Biochemist: An asparagine wedged between a proline and a cysteine stands out in this loop of the target, a lipoprotein from Algoriphagus. The binder is an antibody Fv, numbered sequentially along each chain.

The target sequence: MKINYLVAFATMLVFSFSCQEKENPIQACGVENPVANLTWLNERVEELESTEFGRNYSYISEVLYQGQTLFMEGNCCPNCNSVFTYYDCQGNLFEDEIASTEVTENKLIWKSESSLCTVGE

The starting heavy and light chains: VH: EVQLVESGGGLVQPGGSLRLSCAASGFTLSKYSIHWVRQAPGKGLEWVASINTKVDYTSYADSVKGRFTISADTSKNTAYLQMNSLRAEDTAVYYCARDDKDYDSDDYDSISSLGYWGQGTLVTVSS VL: DIQMTQSPSSLSASVGDRVTITCRASQSVGYAVAWYQQKPGKAPKLLIYSSSNLQSGVPSRFSGSRSGTDFTLTISSLQPEDFATYYCQQDLYGPWTFGQGTKVEIK

Co-folded model of the target and the binder:
């Protein structure tokens, strides 16, 4: 049974709306939920979860830099360096120096359930 | 001018205690982290402990946890390292150093590095 | 803990030589690596911060670079006052680990 696109013009209109309502899944690096589905990122998160520091203070965001998706690892440790580490989609270190003010669309994708950080709230 | 002066080192028997002082001048101690770094004779540098009173933060190397306590008296602009249950492997020159990150800054790119060091004080743990 | 593996442990060089010392972090530390010089009986002195930035008052023959987790200190033309021991340190977060040191000796 075809969905039935709706009626004649309404079918075209509703089909257009239905196509537009059928939004693409949100993707980062070609995958949904990159923490679960990028193997290197999953392994990094597990490593961070394995330590008290990582559980309390580490976090990972997805950011946009010059049209490129990067993963930004930071920490909210009150006595620590605020340097961010940036990874490309393949888990390679992004070697260009990036000031934090040059990244956009910062979306928190991981912090531990026990985190002391307030990022993403 | 920024200066750090350590004192309190000396000879102590195993199991004994010492308290080291790090007197700071030329800056307000509570605005910066103070670190203790030690160097055993003929050996490399080993980080020991850190304190930042502004953010109420202390941390210790695993080798000294439970035995050493870092503290500060901001009214005297002085940090301290209380060393208990001393062992032969604690024998070293102990330096205090200031982390250059200004914790009053909202500069996201601020970097922590040990730009100022004291002259060191020798602790010898020997029977 | 982040380990910093420094090499070589020692080297002999002549005045005027180019000297290269390397340090590898066991995990990413971004650019949060510092280099220190220490002469016998003296406290360490900061040379390079943020992997490549020259500390004020340090001669321009010293330079630092990063490639991934590999960090390099270079002395472009060794001078008599440069015979010392050099240490790298990751300063991203604690424990604030140092490399094992590299002793630079006169040939």
């Amino acid at each position: 049974m075809k969905i039935n696109y709706l009626v004649a013009f309404a079918t075209m209109l509703v089909f257009s709306f239905s196509c537009q309502e059928k939004e693409n899944p949100i993707q980062a690096c070609g995958v949904e939920n990159p923490v679960a589905n990028l193997t290197w990122l999953n392994e990094r998160v597990e490593e961070l979860e394995s330590t008290e520091f990582g559980r309390n203070y580490s976090y990972i965001s997805e950011v946009l830099y010059q049209g490129q998706t990067l993963f930004m690892e930071g920490n909210c440790c009150p006595n620590c360096n605020s340097v961010f580490t940036y990874y490309d989609c393949q888990g390679n270190l992004f070697e260009d120096e990036i000031a934090s003010t040059e990244v956009t669309e910062n979306k928190l994708i991981w912090k531990s359930e026990s985190s002391l950080c307030t990022v993403g709230e | 001018e920024v200066q750090l002066v350590e004192s309190g080192g000396g000879l102590v028997q195993p199991g004994g205690s010492l308290r080291l002082s790090c007197a700071a001048s030329g800056f307000t101690l509570s605005k910066y982290s103070i670190h203790w770094v030690r160097q055993a004779p003929g050996k490399g540098l080993e980080w020991v402990a850190s304190i930042n009173t502004k953010v109420d933060y202390t941390s210790y190397a695993d080798s000294v946890k439970g035995r050493f306590t870092i503290s500060a008296d901001t009214s005297k602009n002085t940090a301290y390292l209380q060393m208990n249950s001393l062992r032969a492997e604690d024998t070293a020159v102990y330096y205090c150093a200031r982390d250059d990150k200004d914790y009053d800054s909202d500069d996201y790119d601020s970097i922590s590095s040990l730009g100022y060091w004291g002259q060191g004080t020798l602790v010898t743990v020997s029977s | 803990d982040i380990q910093m593996t420094q090499s070589p442990s020692s080297l002999s060089a002549s005045v005027g030589d180019r000297v290269t010392i390397t340090c590898r972090a066991s995990q990413s530390v971004g650019y949060a690596v510092a280099w220190y010089q220490q002469k016998p009986g003296k406290a360490p002195k900061l040379l390079i911060y943020s992997s490549s930035n020259l500390q004020s008052g340090v001669p321009s023959r010293f330079s630092g670079s990063r490639s991934g987790t590999d960090f390099t200190l270079t002395i472009s033309s060794l001078q008599p006052e440069d015979f010392a021991t050099y240490y790298c340190q990751q300063d991203l977060y604690g424990p604030w680990t140092f490399g094992q040191g590299t002793k630079v000796e006169i040939k």

How do they meet?

Structural biologist: That asparagine is target N79, hydrogen-bonded by heavy S33, N52 and Y103. The light chain lies against target F53, C80, N81 and V83. Every structure and effect on binding here comes from calculation, not experiment. Each step is compared with the template, the best design so far.

Biochemist: Take heavy D109Q with light D91L. Heavy D109 has no lasting contact, and light D91 grazes target N81.

Structural biologist: The pair is predicted to be harmful. No reliable pose emerges, so neither change can be singled out.

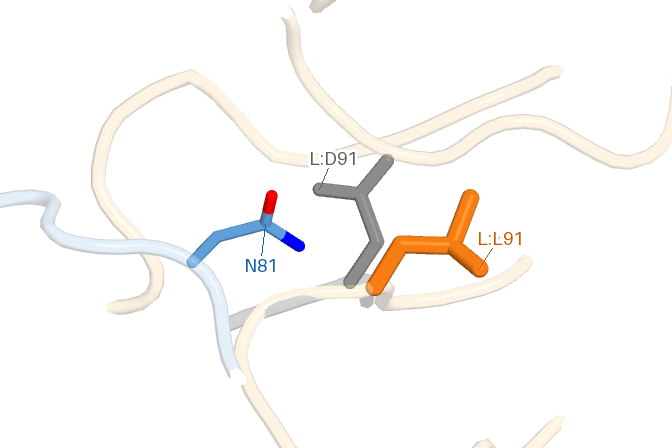
Light D91L beside target N81, with the old side chain gray, the new one orange and the target blue. Dashes in these pictures mark polar contacts in a single prediction; the text counts only contacts that most of the models share.

Biochemist: What about heavy V55I and I111V? V55 rests on target P78, while I111 makes no consistent contact.

Structural biologist: Predicted binding is weaker. These changes only add or remove a methyl group, but the complex cannot be placed with confidence, and the cause stays open.

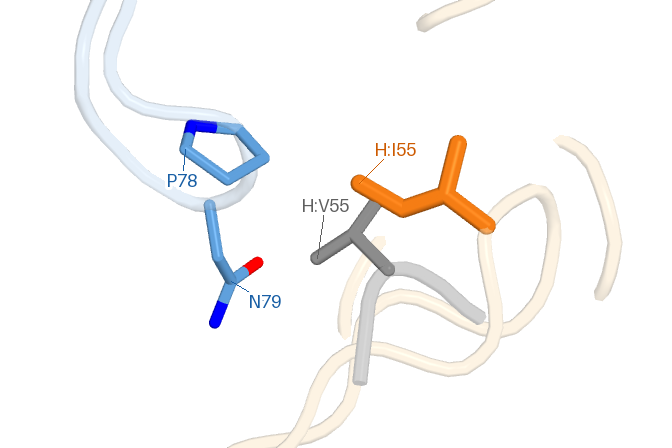
Heavy V55I with target P78 and N79.

Biochemist: Heavy S110, in CDR-H3, has no regular partner on the target. What does S110Y do?

Structural biologist: It is predicted to be harmless, with no gain either. The tyrosine just brushes target N81, while heavy K101 loses its hydrogen bond to target C80 and light Y31 leaves target V83. The template stays.

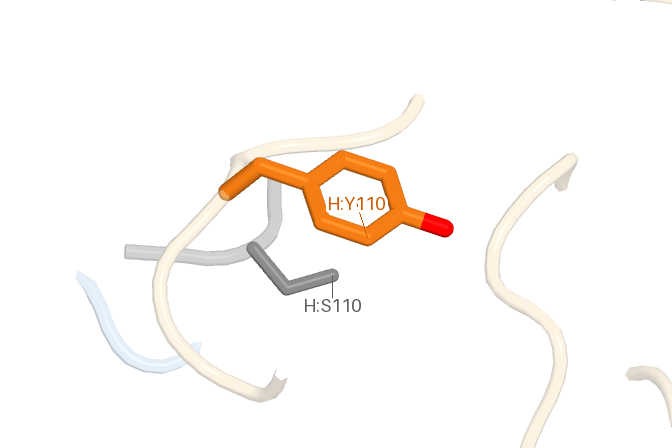
Heavy S110Y, with no target residue near enough to be drawn.

Biochemist: And light Y31F, in CDR-L1, where the tyrosine lies against target V83?

Structural biologist: The modelled interaction is essentially unchanged. The phenylalanine meets target E97 instead, and the heavy S112 backbone gains a hydrogen bond to target N81. The hydroxyl seems dispensable, but the change is not kept.

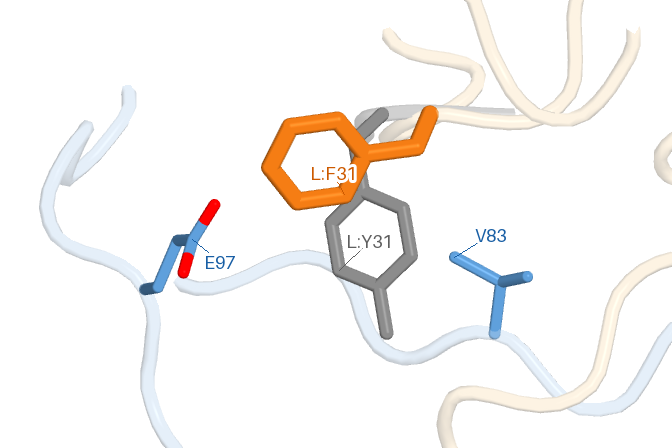
Light Y31F with target V83 and E97.

Biochemist: Suppose heavy S110Y comes with heavy S112P, replacing a serine that leans on target N81.

Structural biologist: Predicted binding is stronger, and both enter the template. The Y110 backbone hydrogen-bonds to target S82, P112 keeps the N81 contact, and light D91 gains a hydrogen bond to N81, though some heavy contacts with target C77, N79 and C80 go. Since S110Y alone makes no difference, the proline probably matters, perhaps by stiffening CDR-H3 in a shape that presents its backbone. It is not tested by itself.

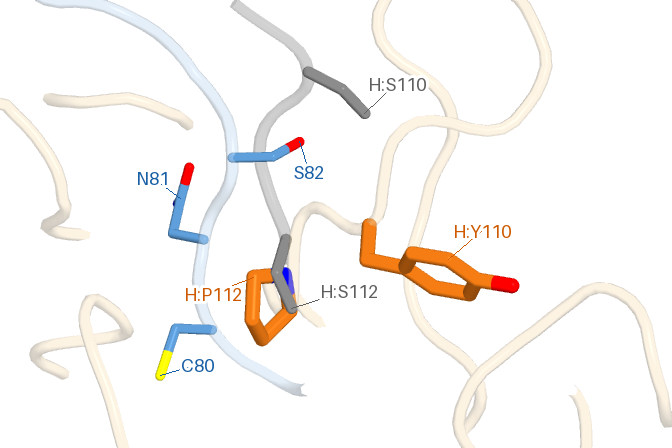
Heavy S110Y and S112P with target C80, N81 and S82, the old binder laid onto the new pose.

Biochemist: Light D91, in CDR-L3, now bonds to target N81 through both backbone and side chain. How does D91F fare?

Structural biologist: The modelled interaction gets weaker. Only the backbone bond survives, the pose shifts, and heavy Y110 and P112 lose their hold on target S82 and N81. A bulky ring that cannot hydrogen-bond seems a poor partner for that asparagine.

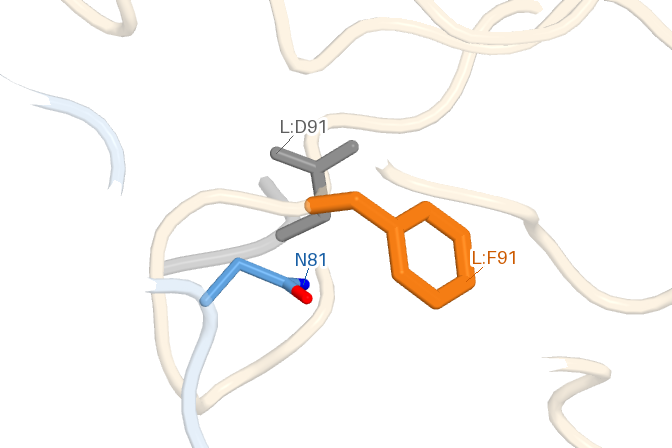
Light D91F next to target N81.

Biochemist: Light G30 makes only glancing contact with target T85. What happens with G30S?

Structural biologist: Predicted binding is much stronger, and the serine joins the template. It sits against target V83 and hydrogen-bonds to the target F84 backbone. Light Q27 also gains a bond to target R44, and light Y31 returns to V83. A small hydroxyl likely satisfies an exposed backbone group, while replacing glycine may steady CDR-L1.

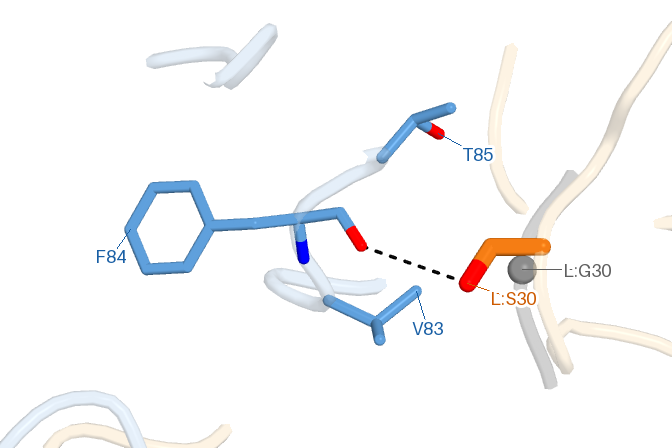
Light G30S with target V83, F84 and T85, the old binder laid onto the new pose.

Biochemist: Consider heavy S33T with light S28E. The heavy serine hydrogen-bonds to target N79, and the light one touches target L93.

Structural biologist: That is predicted to be very harmful, and no trustworthy pose remains. The extra methyl might crowd N79, or the glutamate might suit a leucine neighbour badly on this acidic target. Either is a guess.

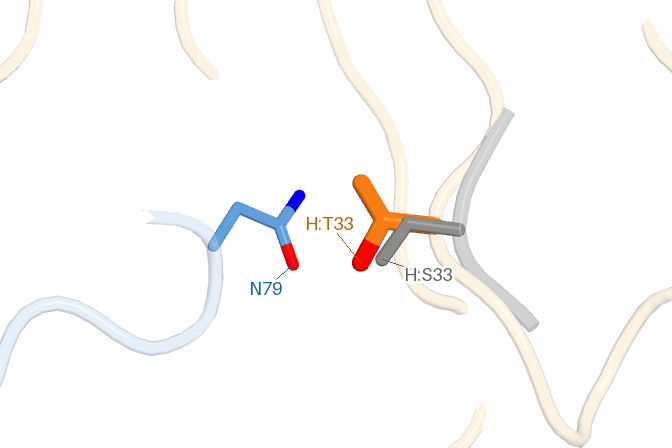
Heavy S33T near target N79, the variant laid onto the earlier design's pose.

Biochemist: Then heavy Y103T with light G94E? Heavy Y103 hydrogen-bonds to target N79 and the P78 backbone, and light G94 skims target F53 and C80.

Structural biologist: The modelled interaction gets stronger, so both carry forward. Heavy T103 has no lasting contact, whereas light E94 lies across target F53, C77 and C80. Its methylene groups may fill space that glycine leaves empty, though the credit cannot be divided.

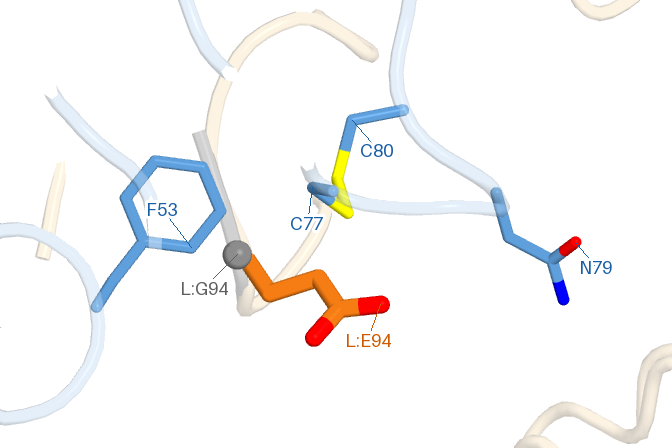
Light G94E with target F53, C77, N79 and C80.

Biochemist: How about heavy D109L with light D91H? Heavy D109 grazes target S82, and light D91 is still bonded to target N81.

Structural biologist: Predicted binding is far weaker. The leucine finds no partner, and the histidine keeps just a backbone bond to N81. Despite new contacts by light Y93 and W96, heavy V55 leaves target P78 and heavy P112 leaves target C80. Losing the light aspartate is a plausible cause, but the leucine may contribute.

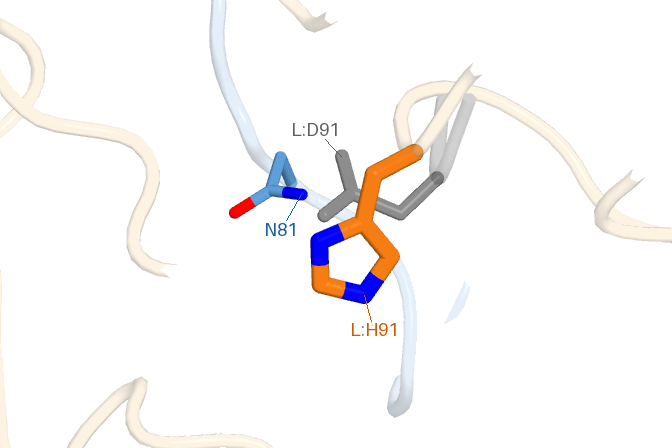
Light D91H beside target N81.

Biochemist: And light D91E alone, at the same contact with target N81?

Structural biologist: It is predicted to be severely harmful. Yet the glutamate keeps the hydrogen bonds and adds packing against N81, so the contacts offer no explanation. Every replacement tried here is larger than aspartate, which suggests a tight limit on size, even with the charge preserved.

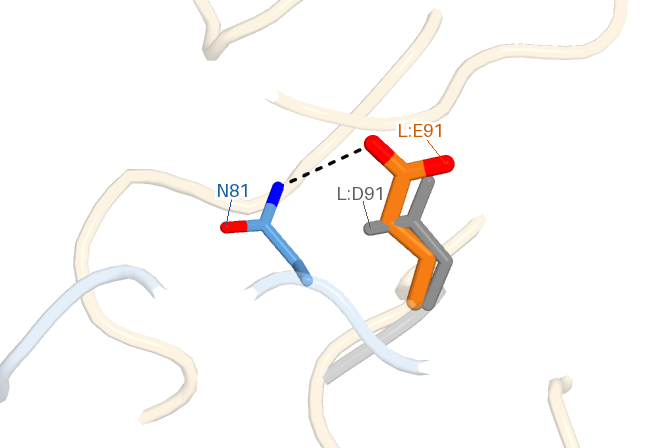
Light D91E and target N81.

Biochemist: Try heavy Y110R with light Y31N. Heavy Y110 covers target N79 and C80 and bonds to S82 through its backbone. Light Y31 rests on target V83.

Structural biologist: Together they are predicted to be helpful, and the template takes both. The arginine keeps the S82 bonds, lies against target P78, and hydrogen-bonds to the backbone of target C77, P78 and C80. Light N31 hardly reaches V83. A guanidinium group suits a cluster of backbone carbonyls, making it the likelier contributor, though it is not isolated.

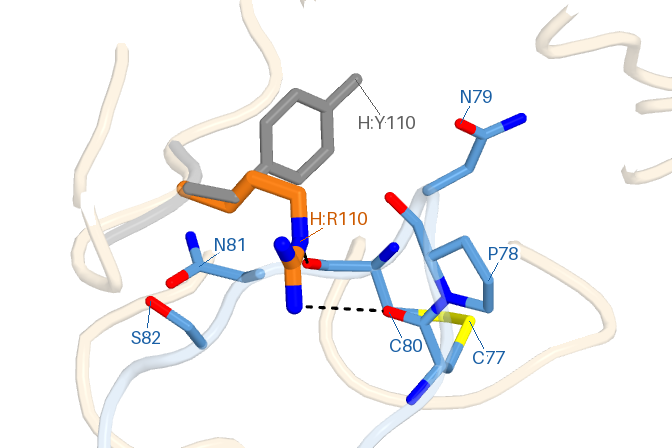
Heavy Y110R with the target loop from C77 to S82.

Biochemist: What of light N31H and E94D? N31 just brushes target V83, and E94 spans target F53, C77 and C80.

Structural biologist: The modelled interaction gets weaker. The histidine settles on V83 and heavy S50 gains a bond to target N79, but the aspartate reaches only F53. Losing both cysteine contacts hints that light 94 needs length, although the histidine may share the blame.

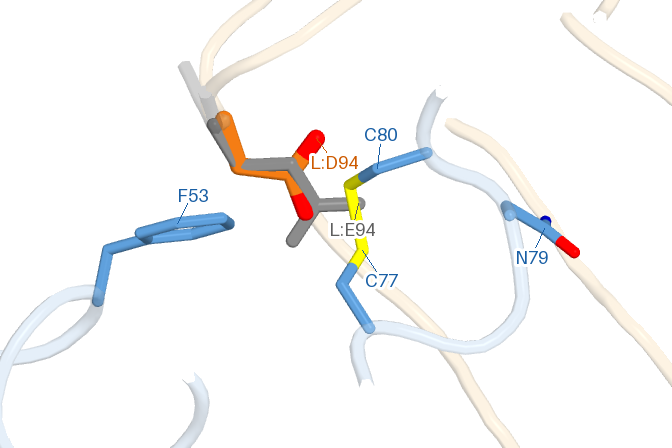
Light E94D with target F53, C77, N79 and C80.

Biochemist: Now heavy V55F with heavy P112T. The valine touches target P78, and the proline sits against target C80 and N81.

Structural biologist: Predicted binding is much weaker. The phenylalanine still meets P78, and the threonine contacts target N79 and C80 and bonds to the N81 backbone, so the contacts do not account for it. CDR-H3 may miss the proline's rigidity, or the ring may be too large for heavy 55.

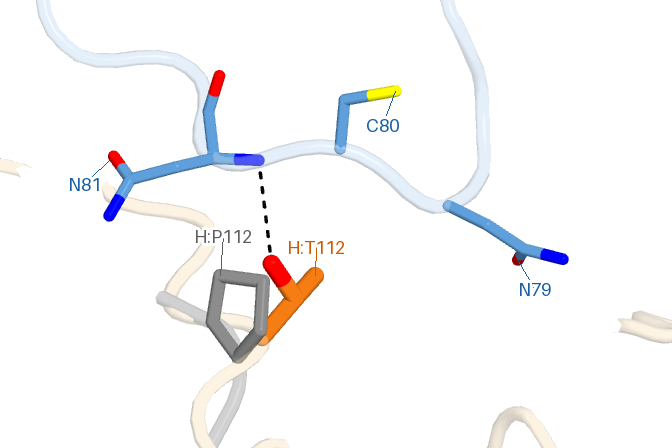
Heavy P112T with target N79, C80 and N81.

Biochemist: And heavy R110H with light L92N? The arginine bonds along the target loop, and the leucine leans on target N81.

Structural biologist: This pair is predicted to be harmful. Light N92 makes new hydrogen bonds with target N75, S82 and V83, but heavy H110 holds nothing steadily, and heavy V55 and P112 lose their packing. Histidine probably lacks arginine's reach, though the asparagine could also be displacing CDR-H3.

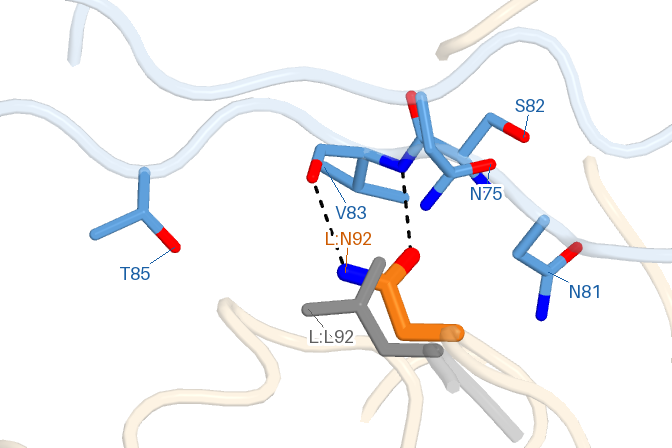
Light L92N with target N75, N81, S82, V83 and T85.

Biochemist: What about heavy I51D with heavy Y108E? I51 grazes target N79, and the Y108 backbone bonds to target S82.

Structural biologist: Predicted binding is about the same, so the template stands. Heavy D51 and E108 only brush those partners, while heavy P112 and light W96 pick up contact with N79, perhaps offsetting the lost bond.

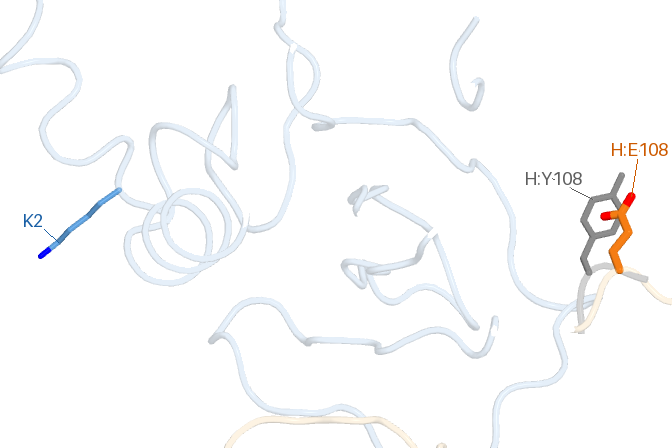
Heavy Y108E with target K2.

Biochemist: Which design comes out best overall?

Structural biologist: The one carrying heavy Y103T, S110R and S112P with light G30S, Y31N and G94E. Its predicted binding is far stronger than at the start, and its interface is modelled with confidence.

Its sequences: VH: EVQLVESGGGLVQPGGSLRLSCAASGFTLSKYSIHWVRQAPGKGLEWVASINTKVDYTSYADSVKGRFTISADTSKNTAYLQMNSLRAEDTAVYYCARDDKDTDSDDYDRIPSLGYWGQGTLVTVSS VL: DIQMTQSPSSLSASVGDRVTITCRASQSVSNAVAWYQQKPGKAPKLLIYSSSNLQSGVPSRFSGSRSGTDFTLTISSLQPEDFATYYCQQDLYEPWTFGQGTKVEIK

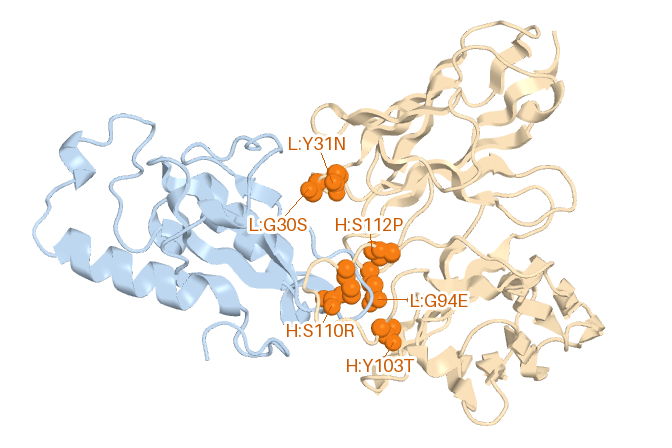
The whole final complex, with the target pale blue, the binder pale orange and side chains that differ from the start as orange spheres.

Biochemist: So what does this target want from a binder?

Structural biologist: The predictions favor a close fit to the target loop from C77 to F84, especially its backbone. The clearest single gain is a small hydroxyl at light 30, facing target V83 and F84. They also favor aspartate at light 91 for target N81. From paired changes come a long hydrogen-bond donor, arginine, at heavy 110, a rigid proline at heavy 112, and glutamate's reach at light 94.

Heavy S33 and N52 hold target N79, and heavy V55 and Y57 cover target P78. Around the edge, light Q27 and Y93 bond to target R44, while heavy K65 and light R66 form salt bridges with target E52 and D96, though none of these four is varied.

The predictions argue against anything larger at light 91 and, less firmly, against enlarging heavy 33, heavy 55 or light 28, shortening heavy 110 or light 94, or replacing heavy P112 or light L92. Extra contacts alone are a poor guide, since several variants gain them and are still predicted to bind more weakly.